# Side-chain replacements in a minibinder against an NYN domain-containing protein

Target, taken from an NYN domain-containing protein: MSVFDRVRSRLESSPETSPESPPTVGLFVDGPNVLREEFDVDLDDVRDAALEYGRVGITRLYLDEHATPGLIQAAEARGYEVVITSGDVDVKLAVDATAFTATDPVDVLVVVSRDTDFKPVLEHAGAAGIRTVAIAPGSHGRSDALRNAADEGVTLSE

Starting binder, 77 residues: MSEPERIRQEFYDFIKRKAKKLLKRYLDTLRNDPGNYAKLNEIKRIFDEEFLPLMRLHLNEEQRQEILKMKDKAFSQ

Modelled complex:
């Protein structure tokens, strides 16, 4: 039995690295927009929808200063990093998404919102070669412009 | 207009709209609660930490200068 035969067999059966690493997903959730009582959004369903696009490396929920301790604790228990700003959530989300791509790039950018203000964020990422996904709760139509700015639009069931 | 130019213009419109809202908060605080230096300084901090980086990354020089003029006018009140 030659050394080459043993080496070849081990390379063919090595399970520690796959030929393809899954895409890295950045998940950015616009809390004040999507966590309103009328939508009854389940943050587990949001995370599960993002997992269809790859391994989630960044999972952030953006909230304003009115966020309750109960909401923060529930989100953290589900694996979200909670980001709170007294400024504008849209601006803070946009800054963070851009900063992360500079230091720890994502292959897929997922924005969860009904707010068309995120359209240029998605379009900019797409022009930079990042795959984009827009996820929105509630009835169709309110997310059409945002969905059209992304490579894929997803509507969460009510 | 080219696709990159259109995207930059839409980003500029987004940033300008949000900056106007932030600067209005500053001016309203000056008028309604002028001794609230903590709130006034927080609004300045938000501009420096959130808006300036976003403007640097996405806007051209002319667009940045337009928003900076708005900011300087409001903060000089």

The site on the target had a nonpolar centre formed by Val91, Ala94, Val95, Pro120 and Val121. Asp88, Asp90, Asp115 and Asp117 made an acidic edge, while Thr98 and His124 lined another side. The binder met this surface with its first two helices. All structures and changes in binding described here came from computation, not measurement.

1. The first variant changed binder aspartate 48 to arginine, at a helix 2 position with no lasting target contact. It was predicted to come out about level with the baseline, the best design so far. Arginine also made no steady contact, which probably explained the indifference, and Asp48 stayed.

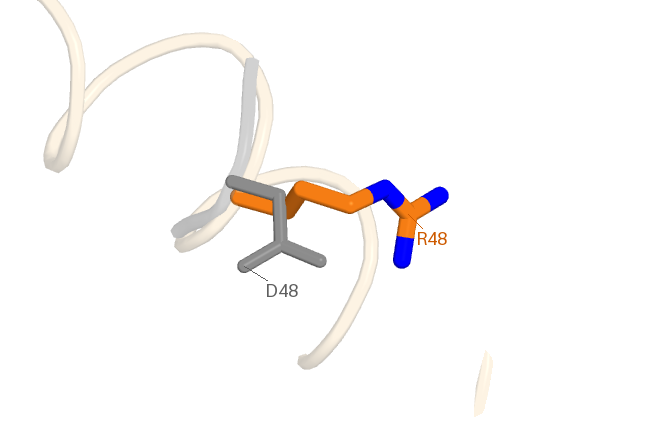
Aspartate 48 to arginine, with the old side chain gray and the new one orange; target residues, otherwise blue, are too distant to appear. These views use one predicted model apiece and draw its polar contacts as dashes; only those that persist from model to model count as bonds in the text.

2. Lysine 39 to glutamate reversed the charge of another helix 2 residue lacking a target partner. In this variant, predicted binding was stronger than in the baseline. Glu39 found no partner either, so the contacts did not explain the gain. The replacement was carried forward.

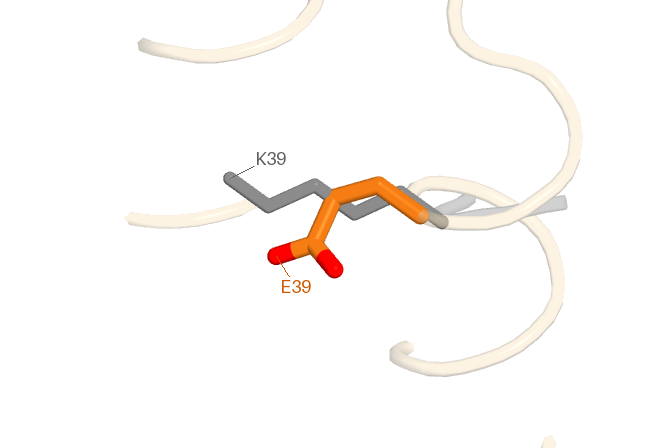
Lysine 39 to glutamate, with no target residue near enough to draw.

3. This variant combined phenylalanine 11 to tyrosine and lysine 18 to arginine in helix 1 with leucine 57 to valine in helix 2. Phe11 had rested against target Pro120, Val121 and His124, Lys18 had paired with the acidic edge, and Leu57 had grazed target Thr98 and Ala99. What followed was a predicted enhancement of binding. Tyr11 kept the same partners, Arg18 added a salt bridge to target Asp115, and Val57 settled against target Thr98. Arginine's broad charged group may have suited the clustered aspartates, but no replacement could be credited alone. All three entered the baseline.

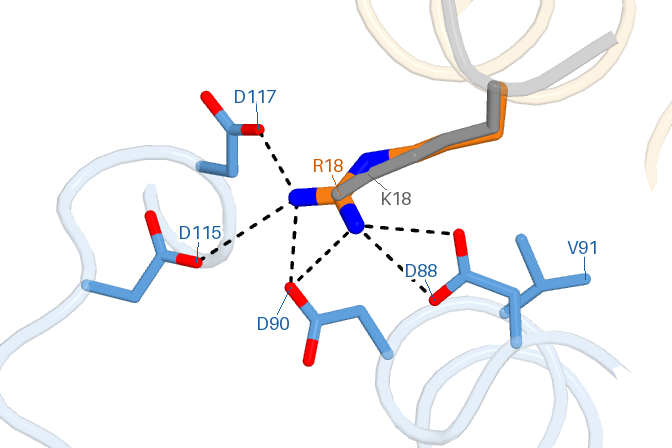
Lysine 18 to arginine, beside target Asp88, Asp90, Val91, Asp115 and Asp117.

4. Glutamate 10 to glycine, isoleucine 46 to lysine and valine 57 to proline altered residues that had touched target Pro120, Gly87 and Thr98, respectively. Bearing these replacements, the binder was predicted to bind far less strongly. It could not be placed reliably on the target. Glycine and proline both tend to destabilize helices and may have done so here. The baseline stood.

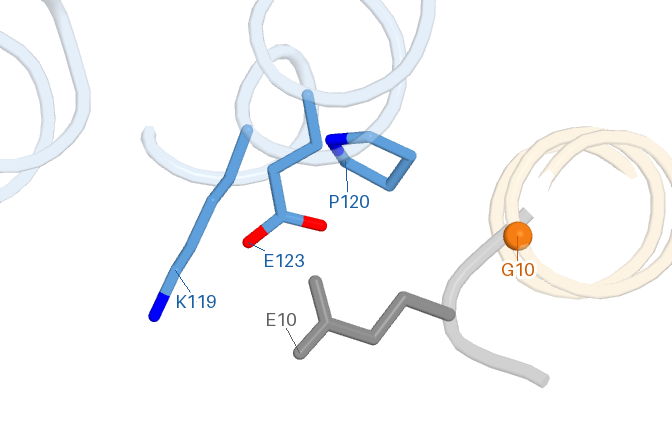
Glutamate 10 to glycine, near target Lys119, Pro120 and Glu123.

5. Tyrosine 11 to arginine exchanged the ring lying against target Pro120, Val121 and His124 for a charged chain. Predicted binding deteriorated sharply. Of those partners, Arg11 kept only Pro120, and binder Arg6 lost its salt bridge to target Glu123. A flexible cation probably covered this largely nonpolar patch poorly, and it was not retained.

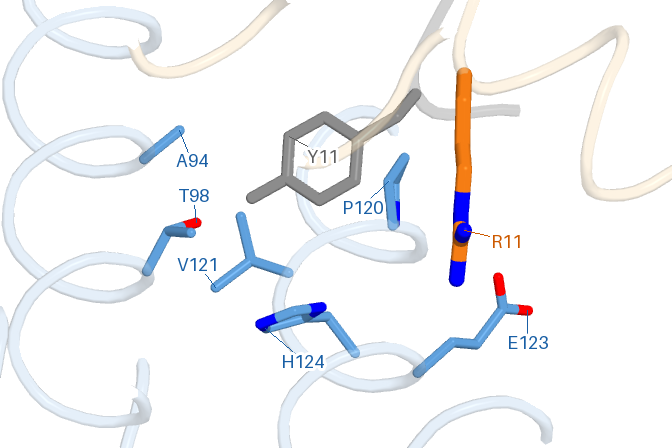
Tyrosine 11 to arginine, with target Pro120, Val121, Glu123 and His124.

6. Tyrosine 11 to tryptophan enlarged the ring facing the same target residues. The variant was predicted to come out ahead of the baseline. Trp11 kept target Pro120 and Val121 and traded His124 for Ala94, while binder Pro53 gained contact with target Val95. The broad indole probably filled the nonpolar centre more fully. Trp11 joined the baseline.

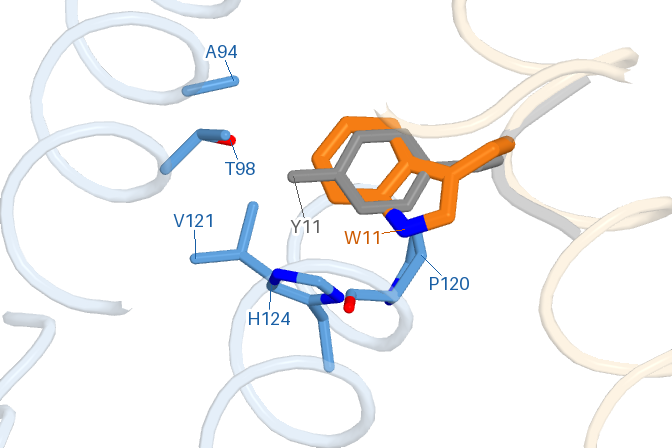
Tyrosine 11 to tryptophan, among target Ala94, Thr98, Pro120, Val121 and His124.

7. Glutamate 50 to glutamine neutralized a helix 2 residue that had leaned on target Lys92. Modelled binding in this variant was about as strong as in the baseline. Gln50 hydrogen-bonded to target Thr85 and the Lys92 backbone, and touched Val91. Such bonds may only have repaid the cost of displacing water. Glu50 stayed.

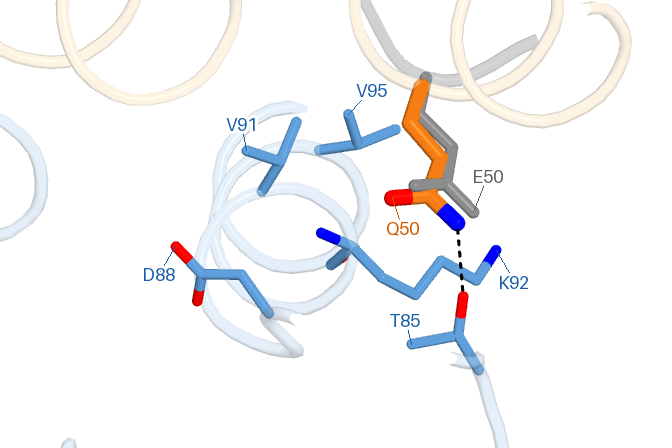
Glutamate 50 to glutamine, near target Thr85, Val91 and Lys92.

8. The binder was changed by arginine 6 to glutamate, phenylalanine 14 to tyrosine and leucine 54 to proline. Arg6 had paired with target Glu123, Phe14 had covered target Asp90, Val91, Ala94 and Asp117, and Leu54 had met target Ala94 and Val95. A severe impairment of predicted binding followed, with no dependable bound arrangement. Proline in helix 2, charge repulsion or a buried hydroxyl could each have contributed. None was kept.

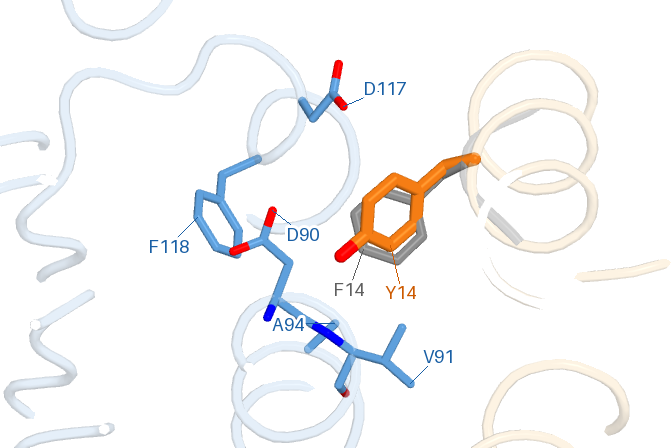
Phenylalanine 14 to tyrosine, overlaid on the baseline pose beside target Asp90, Val91, Ala94, Asp117 and Phe118.

9. Tryptophan 11 to phenylalanine restored the starting residue where the indole had touched target Ala94, Pro120 and Val121. With this replacement, the binder was expected to bind less strongly. Phe11 regained target His124 but lost Ala94, consistent with a benefit from tryptophan's greater reach. Trp11 remained.

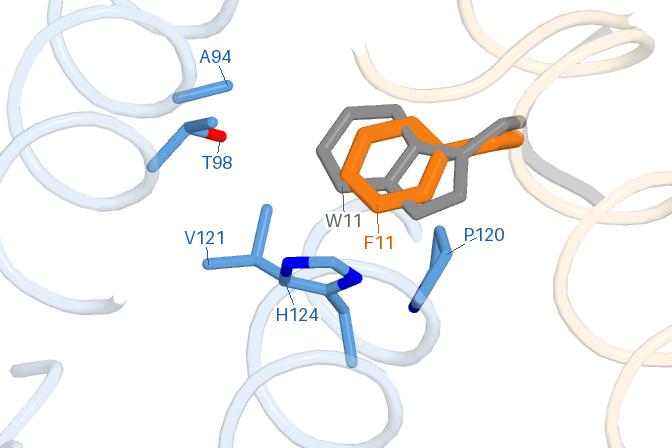
Tryptophan 11 to phenylalanine, facing target Ala94, Pro120, Val121 and His124.

10. Tryptophan 11 to phenylalanine was next combined with arginine 18 to lysine and phenylalanine 51 to histidine. Trp11 and Arg18 had engaged the nonpolar centre and acidic edge, and Phe51 in helix 2 had touched target Val91. Predicted binding held roughly steady. Phe11 again lacked target Ala94, Lys18 lost target Asp115, and His51 kept target Val91. The accompanying replacements apparently offset the cost of Phe11, though the contacts did not show how. The baseline was unchanged.

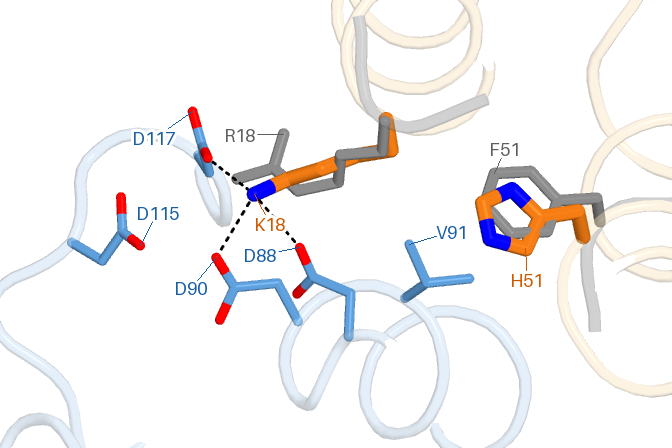
Arginine 18 to lysine and phenylalanine 51 to histidine, with target Asp88, Asp90, Val91, Asp115 and Asp117.

11. Phenylalanine 14 to valine, glutamate 42 to valine and leucine 54 to lysine came together. Phe14 and Leu54 had shared target Ala94, and Glu42 had hydrogen-bonded to target Ser86. The variant was predicted to fall far behind the baseline and was set aside. No trustworthy complex emerged, perhaps because shrinking one central side chain and charging another disrupted the nonpolar face.

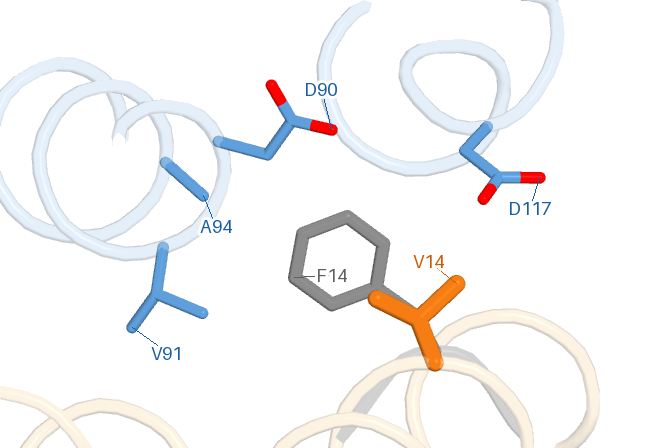
Phenylalanine 14 to valine, overlaid on the baseline pose beside target Asp90, Val91, Ala94 and Asp117.

12. Tryptophan 11 to histidine put a smaller, more polar ring where the indole had met target Ala94, Pro120 and Val121. Computed binding in this variant was far weaker than in the baseline. His11 touched target Pro120 and His124 and hydrogen-bonded to the proline's backbone, but lost Ala94 and Val121. The polar bond apparently could not replace the nonpolar packing, so Trp11 stayed.

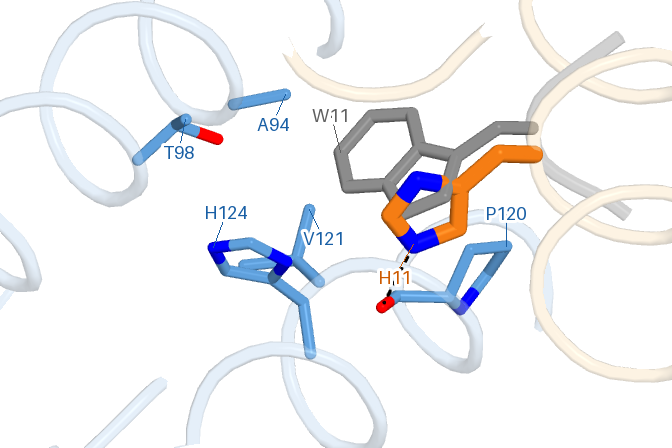
Tryptophan 11 to histidine, near target Ala94, Pro120, Val121 and His124.

13. Tryptophan 11 to leucine, arginine 18 to asparagine and histidine 58 to threonine altered residues that had engaged, respectively, the target's nonpolar centre, its acidic edge, and its Thr98 and His124. The predicted result was a large impairment of binding. Leu11 missed target Ala94, Asn18 formed no salt bridges, and Thr58 only brushed the histidine's former partners. The losses probably accumulated, and the variant was dropped.

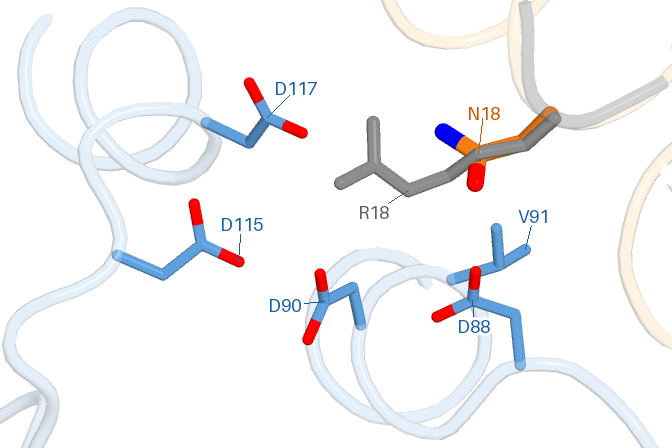
Arginine 18 to asparagine, beside target Asp88, Asp90, Val91, Asp115 and Asp117.

14. Glutamate 42 to tyrosine, phenylalanine 51 to methionine and valine 57 to leucine changed helix 2 residues that had contacted target Ser86, Val91 and Thr98, respectively. Carrying these, the binder was predicted to bind much less strongly. Tyr42 added a hydrogen bond to the backbone of target Gly87, and Met51 kept its partner. Leu57, however, scarcely met target Thr98, and binder His58 lost its hydrogen bond there. Poorer fit in that region was one possible cause. The baseline stood.

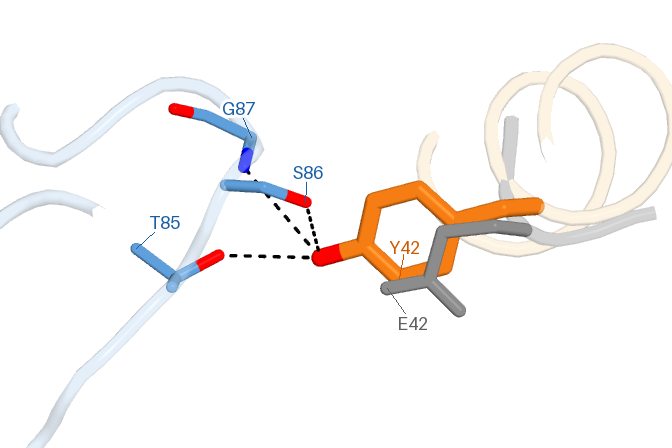
Glutamate 42 to tyrosine, alongside target Thr85, Ser86 and Gly87.

15. This variant joined glutamate 10 to aspartate, phenylalanine 51 to isoleucine and histidine 58 to tyrosine. Glu10 had paired with target Lys119 and touched Pro120, Phe51 had met target Val91, and His58 had met target Thr98 and His124. Predicted binding deteriorated greatly. Ile51 and Tyr58 kept those partners, but the shorter Asp10 lost its favorable contacts while staying near the like-charged target Glu123. Binder Arg6 also lost its salt bridge. Poorer charge pairing may have mattered, although no replacement was isolated. None was adopted.

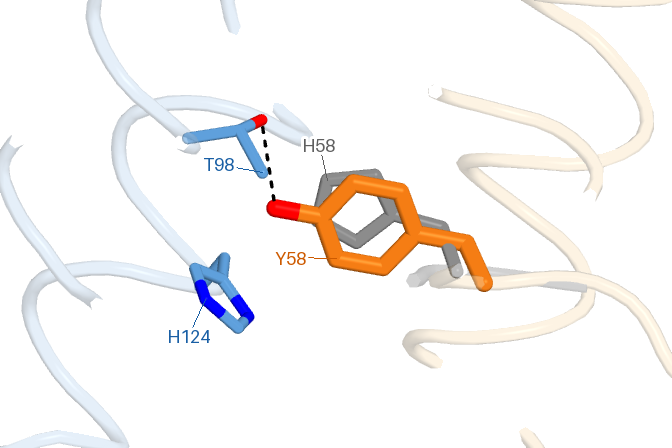
Histidine 58 to tyrosine, with target Thr98 and His124.

16. Valine 57 to methionine lengthened the side chain resting on target Thr98. The variant was predicted to finish far behind the baseline. Met57 merely skimmed target Val95, Thr98 and Ala99, and binder His58 lost its hydrogen bond to target Thr98, as in variant 14. Compact valine probably fitted here better than longer chains, and it was retained.

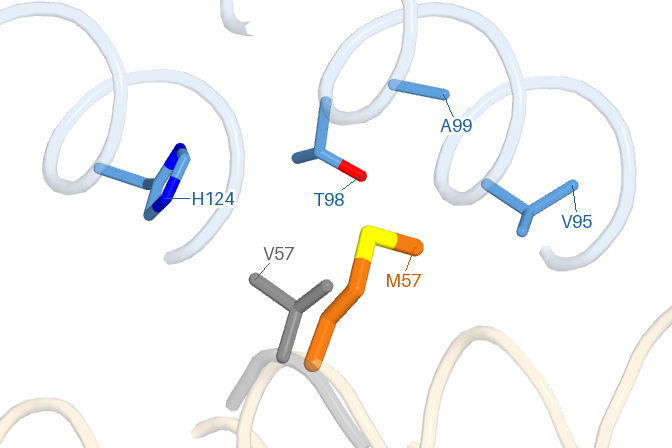
Valine 57 to methionine, near target Val95, Thr98, Ala99 and His124.

The best design overall was variant 6, predicted to bind far better than the start. It differed from the start by Trp11, Arg18, Glu39 and Val57, and its interface was modelled with confidence.

Final binder: MSEPERIRQEWYDFIKRRAKKLLKRYLDTLRNDPGNYAELNEIKRIFDEEFLPLMRVHLNEEQRQEILKMKDKAFSQ

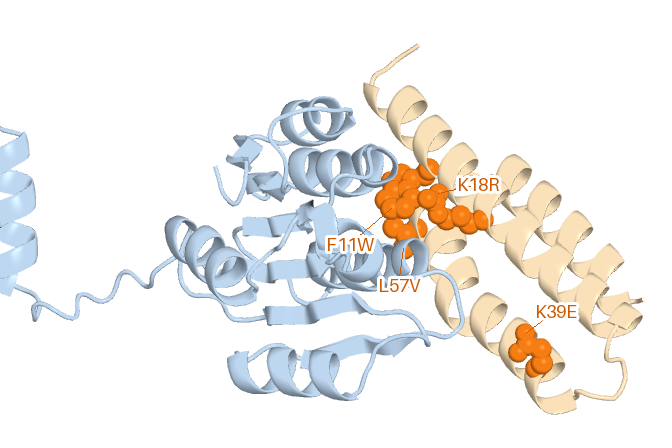
The final complex, with the target pale blue, the binder pale orange and side chains differing from the start as orange spheres.

For this target, the predictions favored a large aromatic residue at binder position 11, with tryptophan the best tried, against target Ala94, Pro120 and Val121. Binder Phe14, Phe51 and Leu54 completed the nonpolar face, although none was varied alone. The favored designs also placed a long cation at position 18 beside the target's aspartates, compact Val57 and hydrogen-bonding His58 at target Thr98, and Arg6 and Glu10 opposite target Glu123 and Lys119. Binder Glu39 helped without a steady contact. The predictions disfavored arginine or histidine at position 11, methionine at 57, and combinations that put proline in helix 2 or stripped away central packing. Extra hydrogen bonds did not by themselves improve predicted binding.